# Fitting a helical minibinder to a winged helix-turn-helix regulator

The surface this binder covers is a stretch of leucine, phenylalanine and valine side chains, spread over helices and loops and bordered by charged residues. It belongs to a winged helix-turn-helix transcriptional regulator from Chloroflexota, and the sequence shown may be just one domain of that protein.

Target sequence: MSFRLRLTFFGAALVALTAREFALLAHFLRHPRLVLTRDQLLAAVWAGEDTDDNVVAVYVGYLRAKLDGDGAPRLIQTVRGFGYSLREA

The binder has 75 residues and meets this surface with two helices joined by a loop.

Starting binder: DDEDEEEEELEEEVEELLRFLFRIKAILKLAKPVLERESDPEMRRIVRIIAKIFKKELREVKEELEELAEEEEEE

Structure prediction before any mutation:
């Protein structure tokens, strides 16, 4: 039984982050007290890439879905007008 | 020829699991100083949740690597 099938079907506690999702999470952990702006996250995680401006929000959404489940965000919060931070719900 | 394709697929699975393992270890390495140094109990709680998730992931990736090694021996 392959690793991918086990991760897809068994959903419990297994978190199959992509390389980009790991890099995004790692950046939050390097700066645990900071509110990180969209531009800071683009520069740190998508450096030198010609990407859509909304890619940060999309990947924050992917992290929330994988780390917090379907409920309200508990680990990464949107700080309206500024960016994102590690915060409790 | 069929055996060559199976070996290539197994090698790709092992390489992907090793990449996951490396990334999981990197996250846990970043979490450790936060858990040790952070005075804000909210931040410690959040990072502890993250660490717990990835400690479980670490065990499961290692178990999968062991299973793949067992499958190779059965061939």
């Amino acid at each position: 039984m392959s690793f991918r099938l086990r991760l897809t079907f068994f959903g419990a506690a297994l978190v199959a982050l992509t390389a980009r999702e790991f890099a995004l999470l790692a950046h939050f952990l390097r700066h645990p007290r900071l509110v990180l702006t969209r531009d800071q996250l683009l520069a740190a995680v998508w450096a030198g890439e010609d990407t859509d401006d909304n890619v940060v929000a999309v990947y924050v959404g992917y992290l929330r879905a994988k780390l917090d489940g379907d409920g309200a965000p508990r680990l990464i919060q949107t700080v309206r007008g500024f960016g994102y931070s590690l915060r409790e719900a | 020829d069929d055996e060559d394709e199976e070996e290539e697929e197994l090698e790709e699975e092992v390489e992907e699991l090793l990449r996951f393992l490396f990334r999981i270890k990197a996250i846990l390495k970043l979490a450790k100083p936060v858990l040790e140094r952070e005075s804000d109990p909210e931040m410690r709680r959040i990072v502890r949740i993250i660490a717990k998730i990835f400690k479980k992931e670490l065990r499961e990736v290692k178990e999968e690597l062991e299973e793949l090694a067992e499958e190779e021996e059965e061939e």

All structures and binding outcomes here are computed, and none is measured. Each candidate adds binder mutations to the running best, which at first is the starting design.

## I46V+I49R

What happens when two isoleucines on the binder's second helix become valine and arginine?

Prediction: I46V+I49R ranks better and becomes the running best. Binder Val46 keeps the isoleucine's contacts with target Leu75, Leu86, Arg87 and Glu88. Binder Arg49 still lies against target Leu75, but adds a hydrogen bond to the Pro73 backbone and a salt bridge to Glu88. A long side chain with a positive tip plausibly suits this mixed patch, though the two mutations are not tested separately.

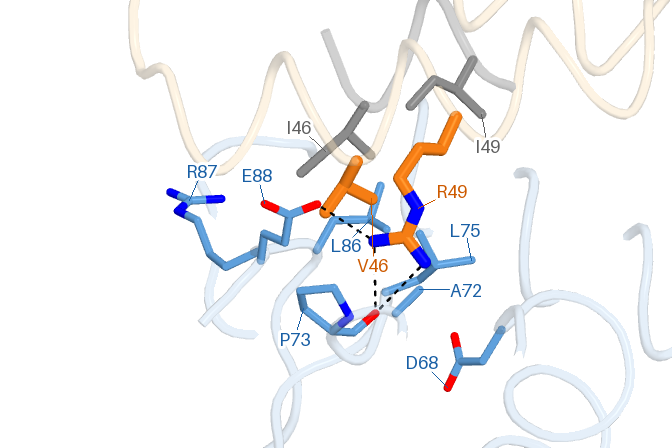
I46V+I49R near target Pro73, Leu75 and Glu88, with old side chains gray, new ones orange and target residues blue. Here and below, any dashes link polar atoms that lie close in one sampled model; a bond that most other predictions lack is treated as absent in the text.

## E60D+E64A

Does shortening two glutamates on the second helix matter?

Prediction: With E60D+E64A, predicted binding is unchanged, and the running best stays. The binder's Glu60 rests on target Leu14, while its Glu64 only grazes target Arg6. Both replacements touch target Phe10 instead, apparently an even trade.

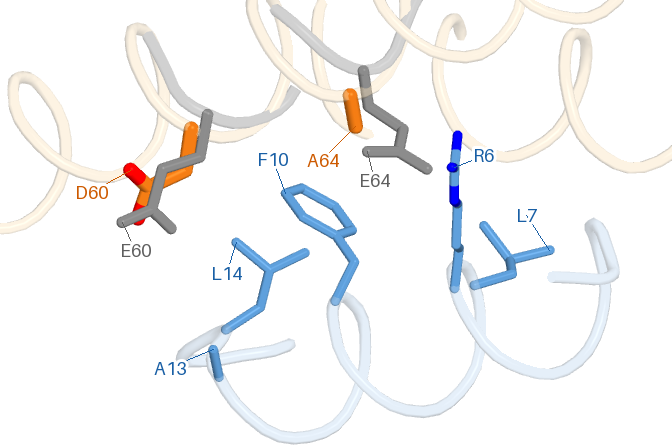
E60D+E64A beside target Arg6, Phe10 and Leu14.

## E38R+E64D

How does a charge reversal in the loop combine with a shorter acid?

Prediction: E38R+E64D is predicted to be neutral and is not kept. Binder position 38 loses its salt bridge to target Arg33, while binder Asp64 forms one with target Arg6. The gain may offset the loss, although other contacts also rearrange.

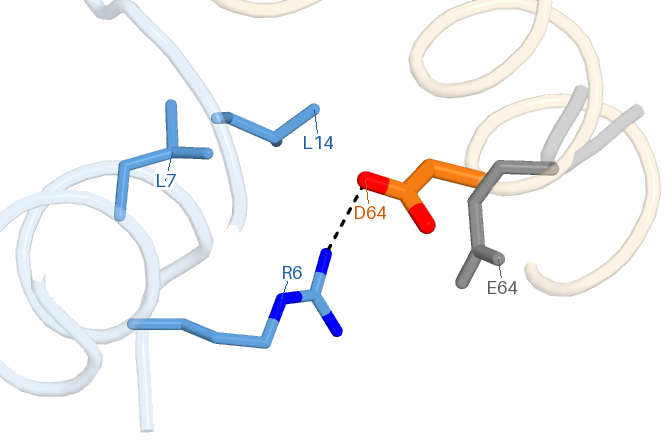
E64D with target Arg6, Leu7 and Leu14.

## F20Q+E64L

What if one binder position turns polar and another hydrophobic?

Prediction: F20Q+E64L improves predicted binding, and both mutations join the running best. Binder Phe20 has no stable contact going in, whereas Gln20 touches target Ala16 and hydrogen-bonds to the Leu17 backbone. Binder Arg23 gains a bond to that backbone too. Binder Leu64 replaces a glancing contact with target Arg6 by settling among Phe3, Leu7 and Phe10. Either the hydrogen bonds or the nonpolar packing could supply the gain.

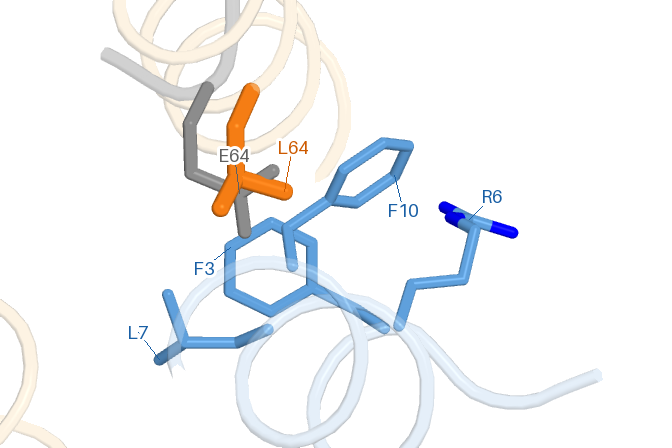
E64L among target Phe3, Arg6, Leu7 and Phe10.

## E13F+M43G

What comes of adding a ring to one helix and removing a side chain from the other?

Prediction: E13F+M43G ranks about the same, so it is set aside. Binder Phe13 keeps contact with target Leu7 but gives up the salt bridge to Arg4. Binder Gly43 loses the methionine's packing against target Pro32 and scarcely reaches Arg87. A new salt bridge from binder Glu42 to target Arg87 may compensate.

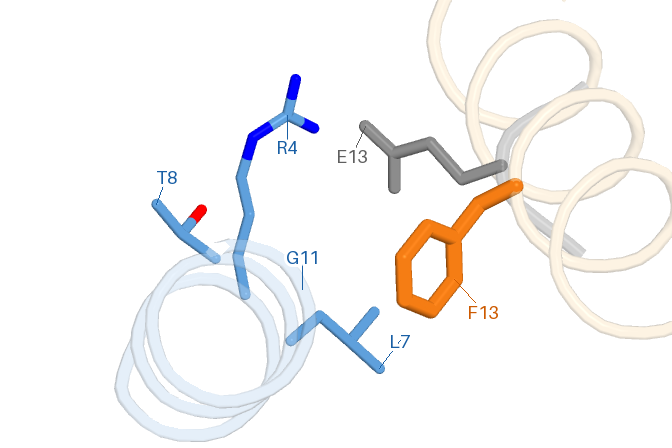
E13F near target Arg4, Leu7 and Thr8.

## L30F+R45L

How do a bulkier hydrophobe and one less arginine fare?

Prediction: L30F+R45L is inferior by the score and is dropped. Like leucine, binder Phe30 meets target Ala26, Leu29 and Arg30, so its bulk finds no new partner. Binder Leu45 still touches target Glu88 but cannot form the salt bridge. Poorer fit of the ring, the missing charge or both could be responsible.

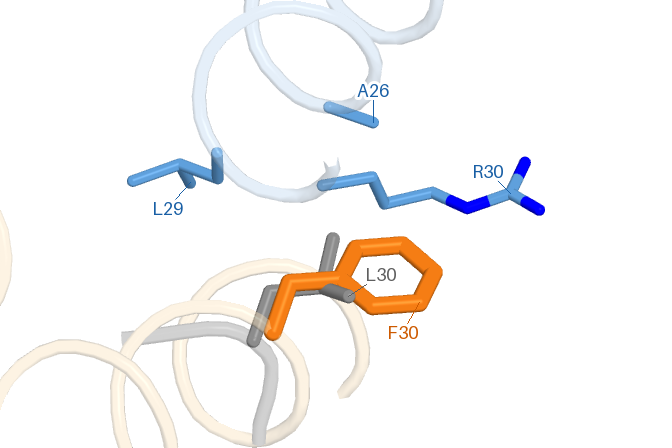
L30F against target Ala26, Leu29 and Arg30.

## R23I+E60K

What if the first helix loses a positive side chain and the second gains one?

Prediction: R23I+E60K leaves predicted binding unchanged and is not adopted. Binder Ile23 touches target Leu17 and Phe22, but lacks the arginine's hydrogen bond to the Leu17 backbone. Binder Lys60 packs against target Leu14, which glutamate only brushes, and bonds to the Ala13 backbone. One hydrogen bond may stand in for the other.

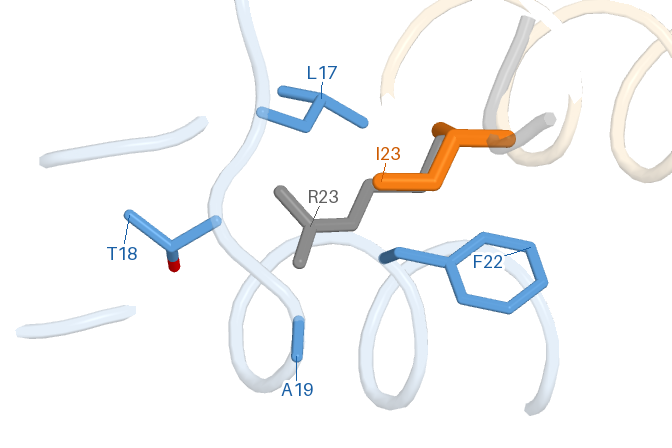
R23I beside target Leu17, Ala19 and Phe22.

## E13D+R45Y

Do a shorter acid and a new tyrosine alter the ranking?

Prediction: E13D+R45Y ranks level with the running best, which stays. Binder Asp13 no longer reaches target Arg4 or Leu7. Binder Tyr45 gives up the salt bridge to target Glu88 but lies against both it and Pro73. Binder position 45 thus seems not to require a charge, which casts suspicion on L30F in the earlier pair.

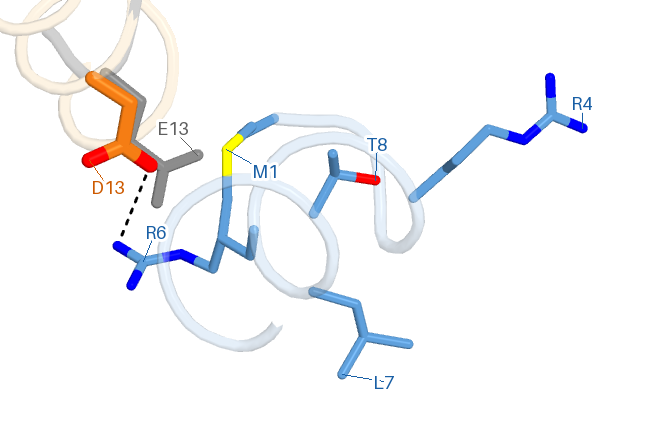
E13D near target Arg4, Arg6 and Leu7.

## E9Y+R49F

What happens when aromatic rings replace two charged residues?

Prediction: Predicted binding is weaker with E9Y+R49F, and the pair is discarded. Binder Tyr9 loses the salt bridge to target Arg4. Binder Phe49 retains contact with target Leu75 but has neither the Pro73 hydrogen bond nor the Glu88 salt bridge. This suggests that the arginine's tip matters, though either mutation could contribute.

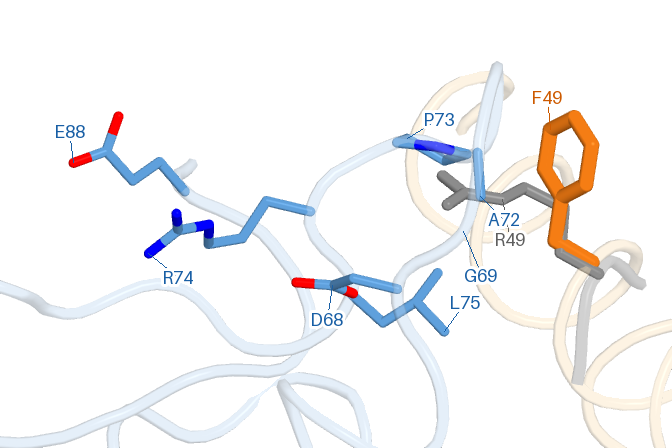
R49F with target Pro73, Leu75 and Glu88.

## I27M+E57S

How does the interface respond to a flexible methionine and a small serine?

Prediction: I27M+E57S ranks worse and is not kept. Binder Met27 has the same target partners as isoleucine: Phe22, Leu25 and Leu29. Binder Ser57 preserves the hydrogen bond to the target's Val15 backbone, but loses the glutamate's packing against Leu14 and Val15. The whole binder also shifts and sheds contacts near the target's N-terminus, so the cause is hard to localize.

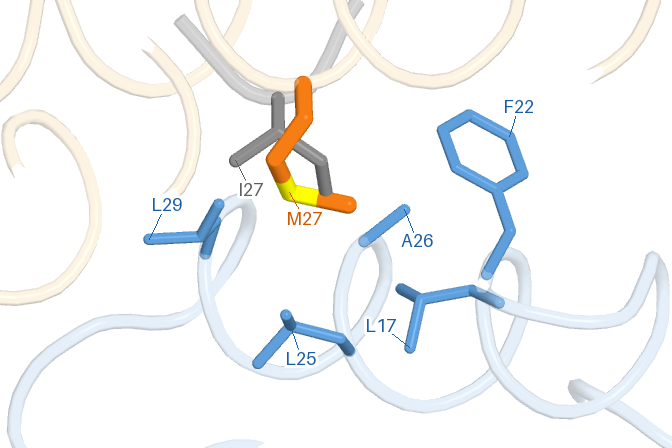
I27M among target Phe22, Leu25 and Leu29.

## L10V+E42N

Does trimming one side chain on each helix make a difference?

Prediction: L10V+E42N is predicted to be neutral, leaving the running best in place. Binder Val10 only skims target Phe3, where leucine packs. Binder Asn42 moves its packing from target Arg87 to Glu88 and keeps the hydrogen bond to Glu88. That bond joins two backbones, so it needs no particular side chain.

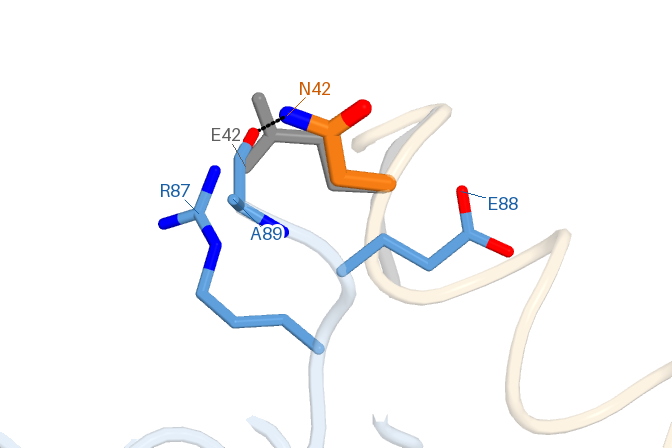
E42N beside target Arg87, Glu88 and Ala89.

## E9R+L10E

What if an acid moves one position along, with arginine taking its old place?

Prediction: E9R+L10E makes no clear difference to predicted binding and is set aside. Binder Arg9 loses touch with the target, while binder Glu10 leaves target Phe3 and takes over the salt bridge to Arg4. The target's flexible arginine can apparently accept a partner from either position.

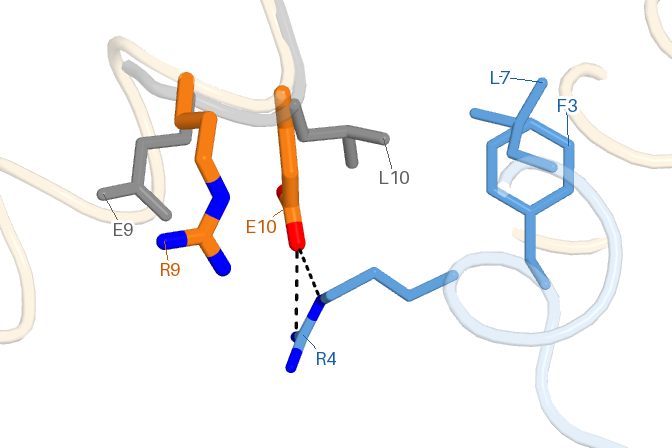
E9R+L10E near target Phe3, Arg4 and Leu7.

## R49K+L64G

What follows from swapping arginine for lysine and leucine for glycine?

Prediction: R49K+L64G ranks about the same and is not carried forward. Binder Lys49 keeps the contact with target Leu75 and the salt bridge to Glu88, without the Pro73 hydrogen bond. Binder Gly64 loses target Phe3, Leu7 and Phe10, and the binder shifts, pairing its Glu13 with target Arg6. The contacts do not readily explain why so much lost packing is tolerated, and the result cautions against crediting binder Leu64 alone for the earlier gain.

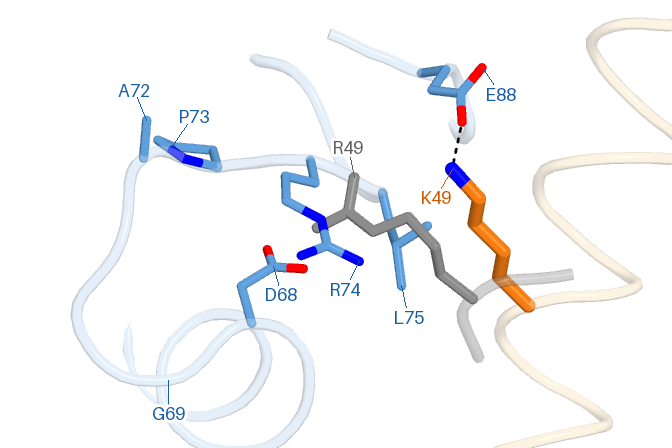
R49K with target Pro73, Leu75 and Glu88.

## L10Q+V47D

How do polar side chains fare at two hydrophobic positions?

Prediction: L10Q+V47D is predicted to be deleterious and is dropped. Binder Gln10 loses target Phe3, and binder Asp47 hardly reaches target Leu29, on which valine rests. Since binder position 10 accepts valine and glutamate in other candidates, the likelier culprit is the charge placed beside the target's leucine.

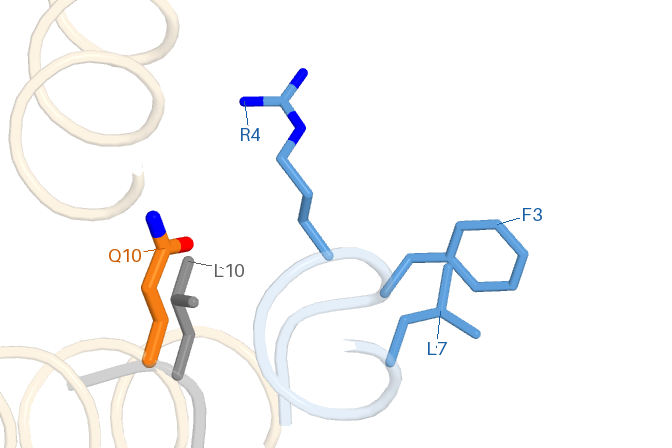
L10Q near target Phe3, Arg4 and Leu7.

## E9W+R49K

What does the lysine substitution do alongside a new tryptophan?

Prediction: Predicted binding is unchanged by E9W+R49K, so the running best stands. Binder Trp9 exchanges the salt bridge to target Arg4 for packing against Arg4 and Leu7. Binder Lys49 again holds target Leu75 and Glu88. Because an aromatic is tolerated at binder position 9 here, R49F looks the more probable liability in E9Y+R49F.

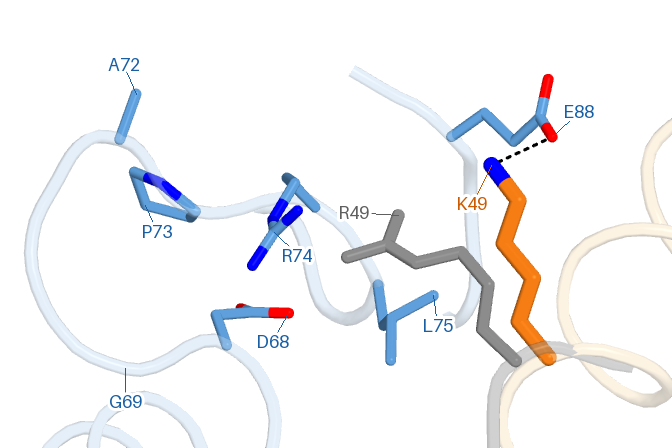
R49K beside target Pro73, Arg74, Leu75 and Glu88.

## R49L+I53G

What happens with leucine and glycine on successive turns of the second helix?

Prediction: R49L+I53G ranks far worse and is discarded. Binder Leu49 keeps only target Leu75, losing the links to Pro73 and Glu88. Binder Gly53 gives up the isoleucine's contact with target Leu67, and glycine also tends to destabilize helices. Weakening neighboring contact points together may explain the size of the drop.

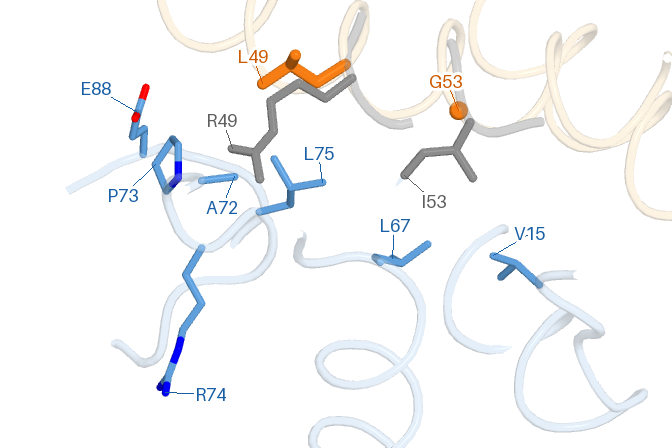
R49L+I53G with target Leu67, Pro73, Leu75 and Glu88.

## R23K+I53Q

What about exchanging one basic residue for another while isoleucine becomes glutamine?

Prediction: R23K+I53Q is predicted to be neutral and is not adopted. Binder Lys23 loses target Ala19 but preserves the Leu17 backbone bond and the Phe22 contact. Binder Gln53 leans on target Val15 instead of Leu67. Unlike glycine, glutamine still offers a side chain to pack, which may be enough here.

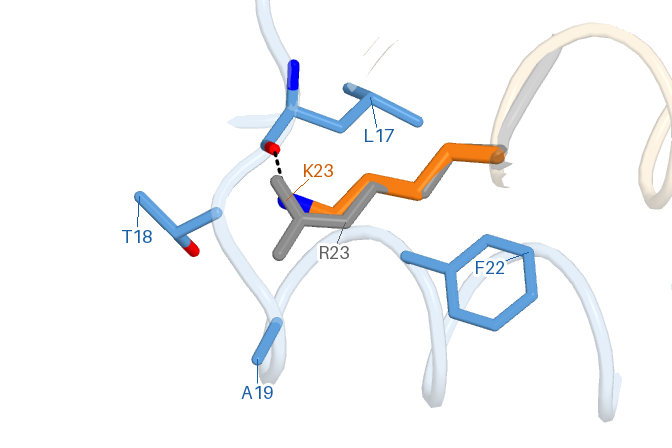
R23K near target Leu17, Ala19 and Phe22.

## L30V+E60L

How does shrinking one leucine combine with introducing another?

Prediction: L30V+E60L reduces predicted binding and is not kept. Binder Val30 retains target Leu29 and Arg30 but falls short of Ala26. Binder Leu60 makes fuller contact with target Leu14 than glutamate does, while the binder's loop loses contacts with target Arg33 and Arg87. Together with L30F, this hints that leucine has the preferred shape at binder position 30, though neither mutation is tested alone.

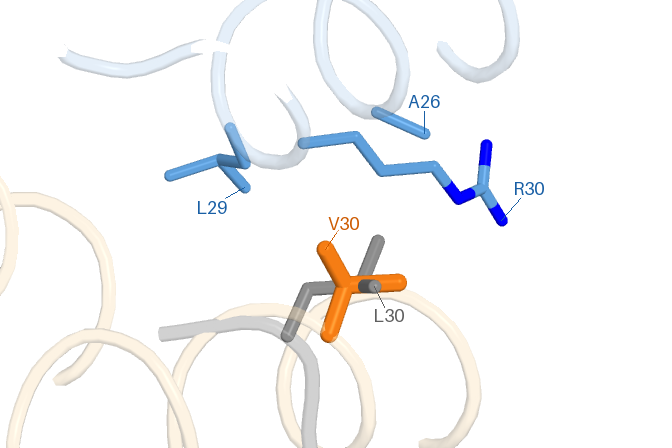
L30V against target Ala26, Leu29 and Arg30.

## The design with F20Q+I46V+I49R+E64L

The best design overall carries F20Q+I46V+I49R+E64L. It ranks far better than the start, and its interface is predicted with confidence.

Final binder: DDEDEEEEELEEEVEELLRQLFRIKAILKLAKPVLERESDPEMRRVVRRIAKIFKKELREVKELLEELAEEEEEE

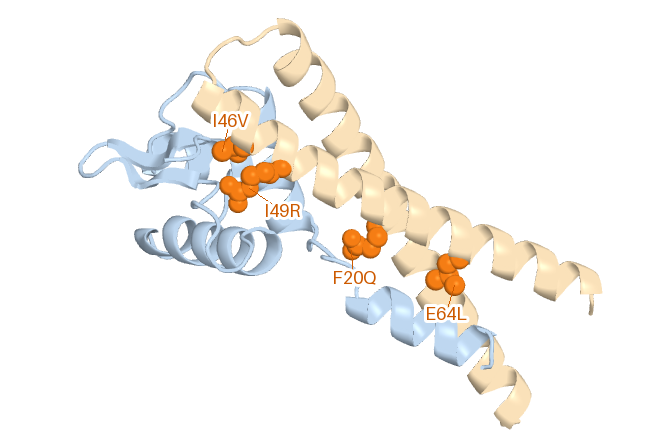
The whole final complex, with the target pale blue, the binder pale orange and the side chains of F20Q+I46V+I49R+E64L as orange spheres.

## What this target wants from a binder

The predictions favor a hydrophobic center with well-placed polar contacts around it. Binder Ile27, Leu30, Val47 and Phe54 cover the target patch around Phe22, Leu25 and Leu29, while binder Val46 and Ile50 cover target Leu75. All mutations come in pairs, so preferences at single positions remain inferences.

The most consistent preference is for a long, positive side chain at binder position 49, where arginine or lysine can lie along target Leu75 and pair with Glu88. The predictions also favor glutamine at binder position 20, bonding to the target's Leu17 backbone, in combination with leucine at binder position 64, although that leucine appears replaceable. Binder positions 9, 10, 13 and 60 each tolerate several kinds of side chain.

The changes to avoid are those found in lower-ranked binders: a purely hydrophobic residue at 49, especially with glycine at 53; phenylalanine or valine at 30; aspartate at 47; and methionine at 27 combined with serine at 57.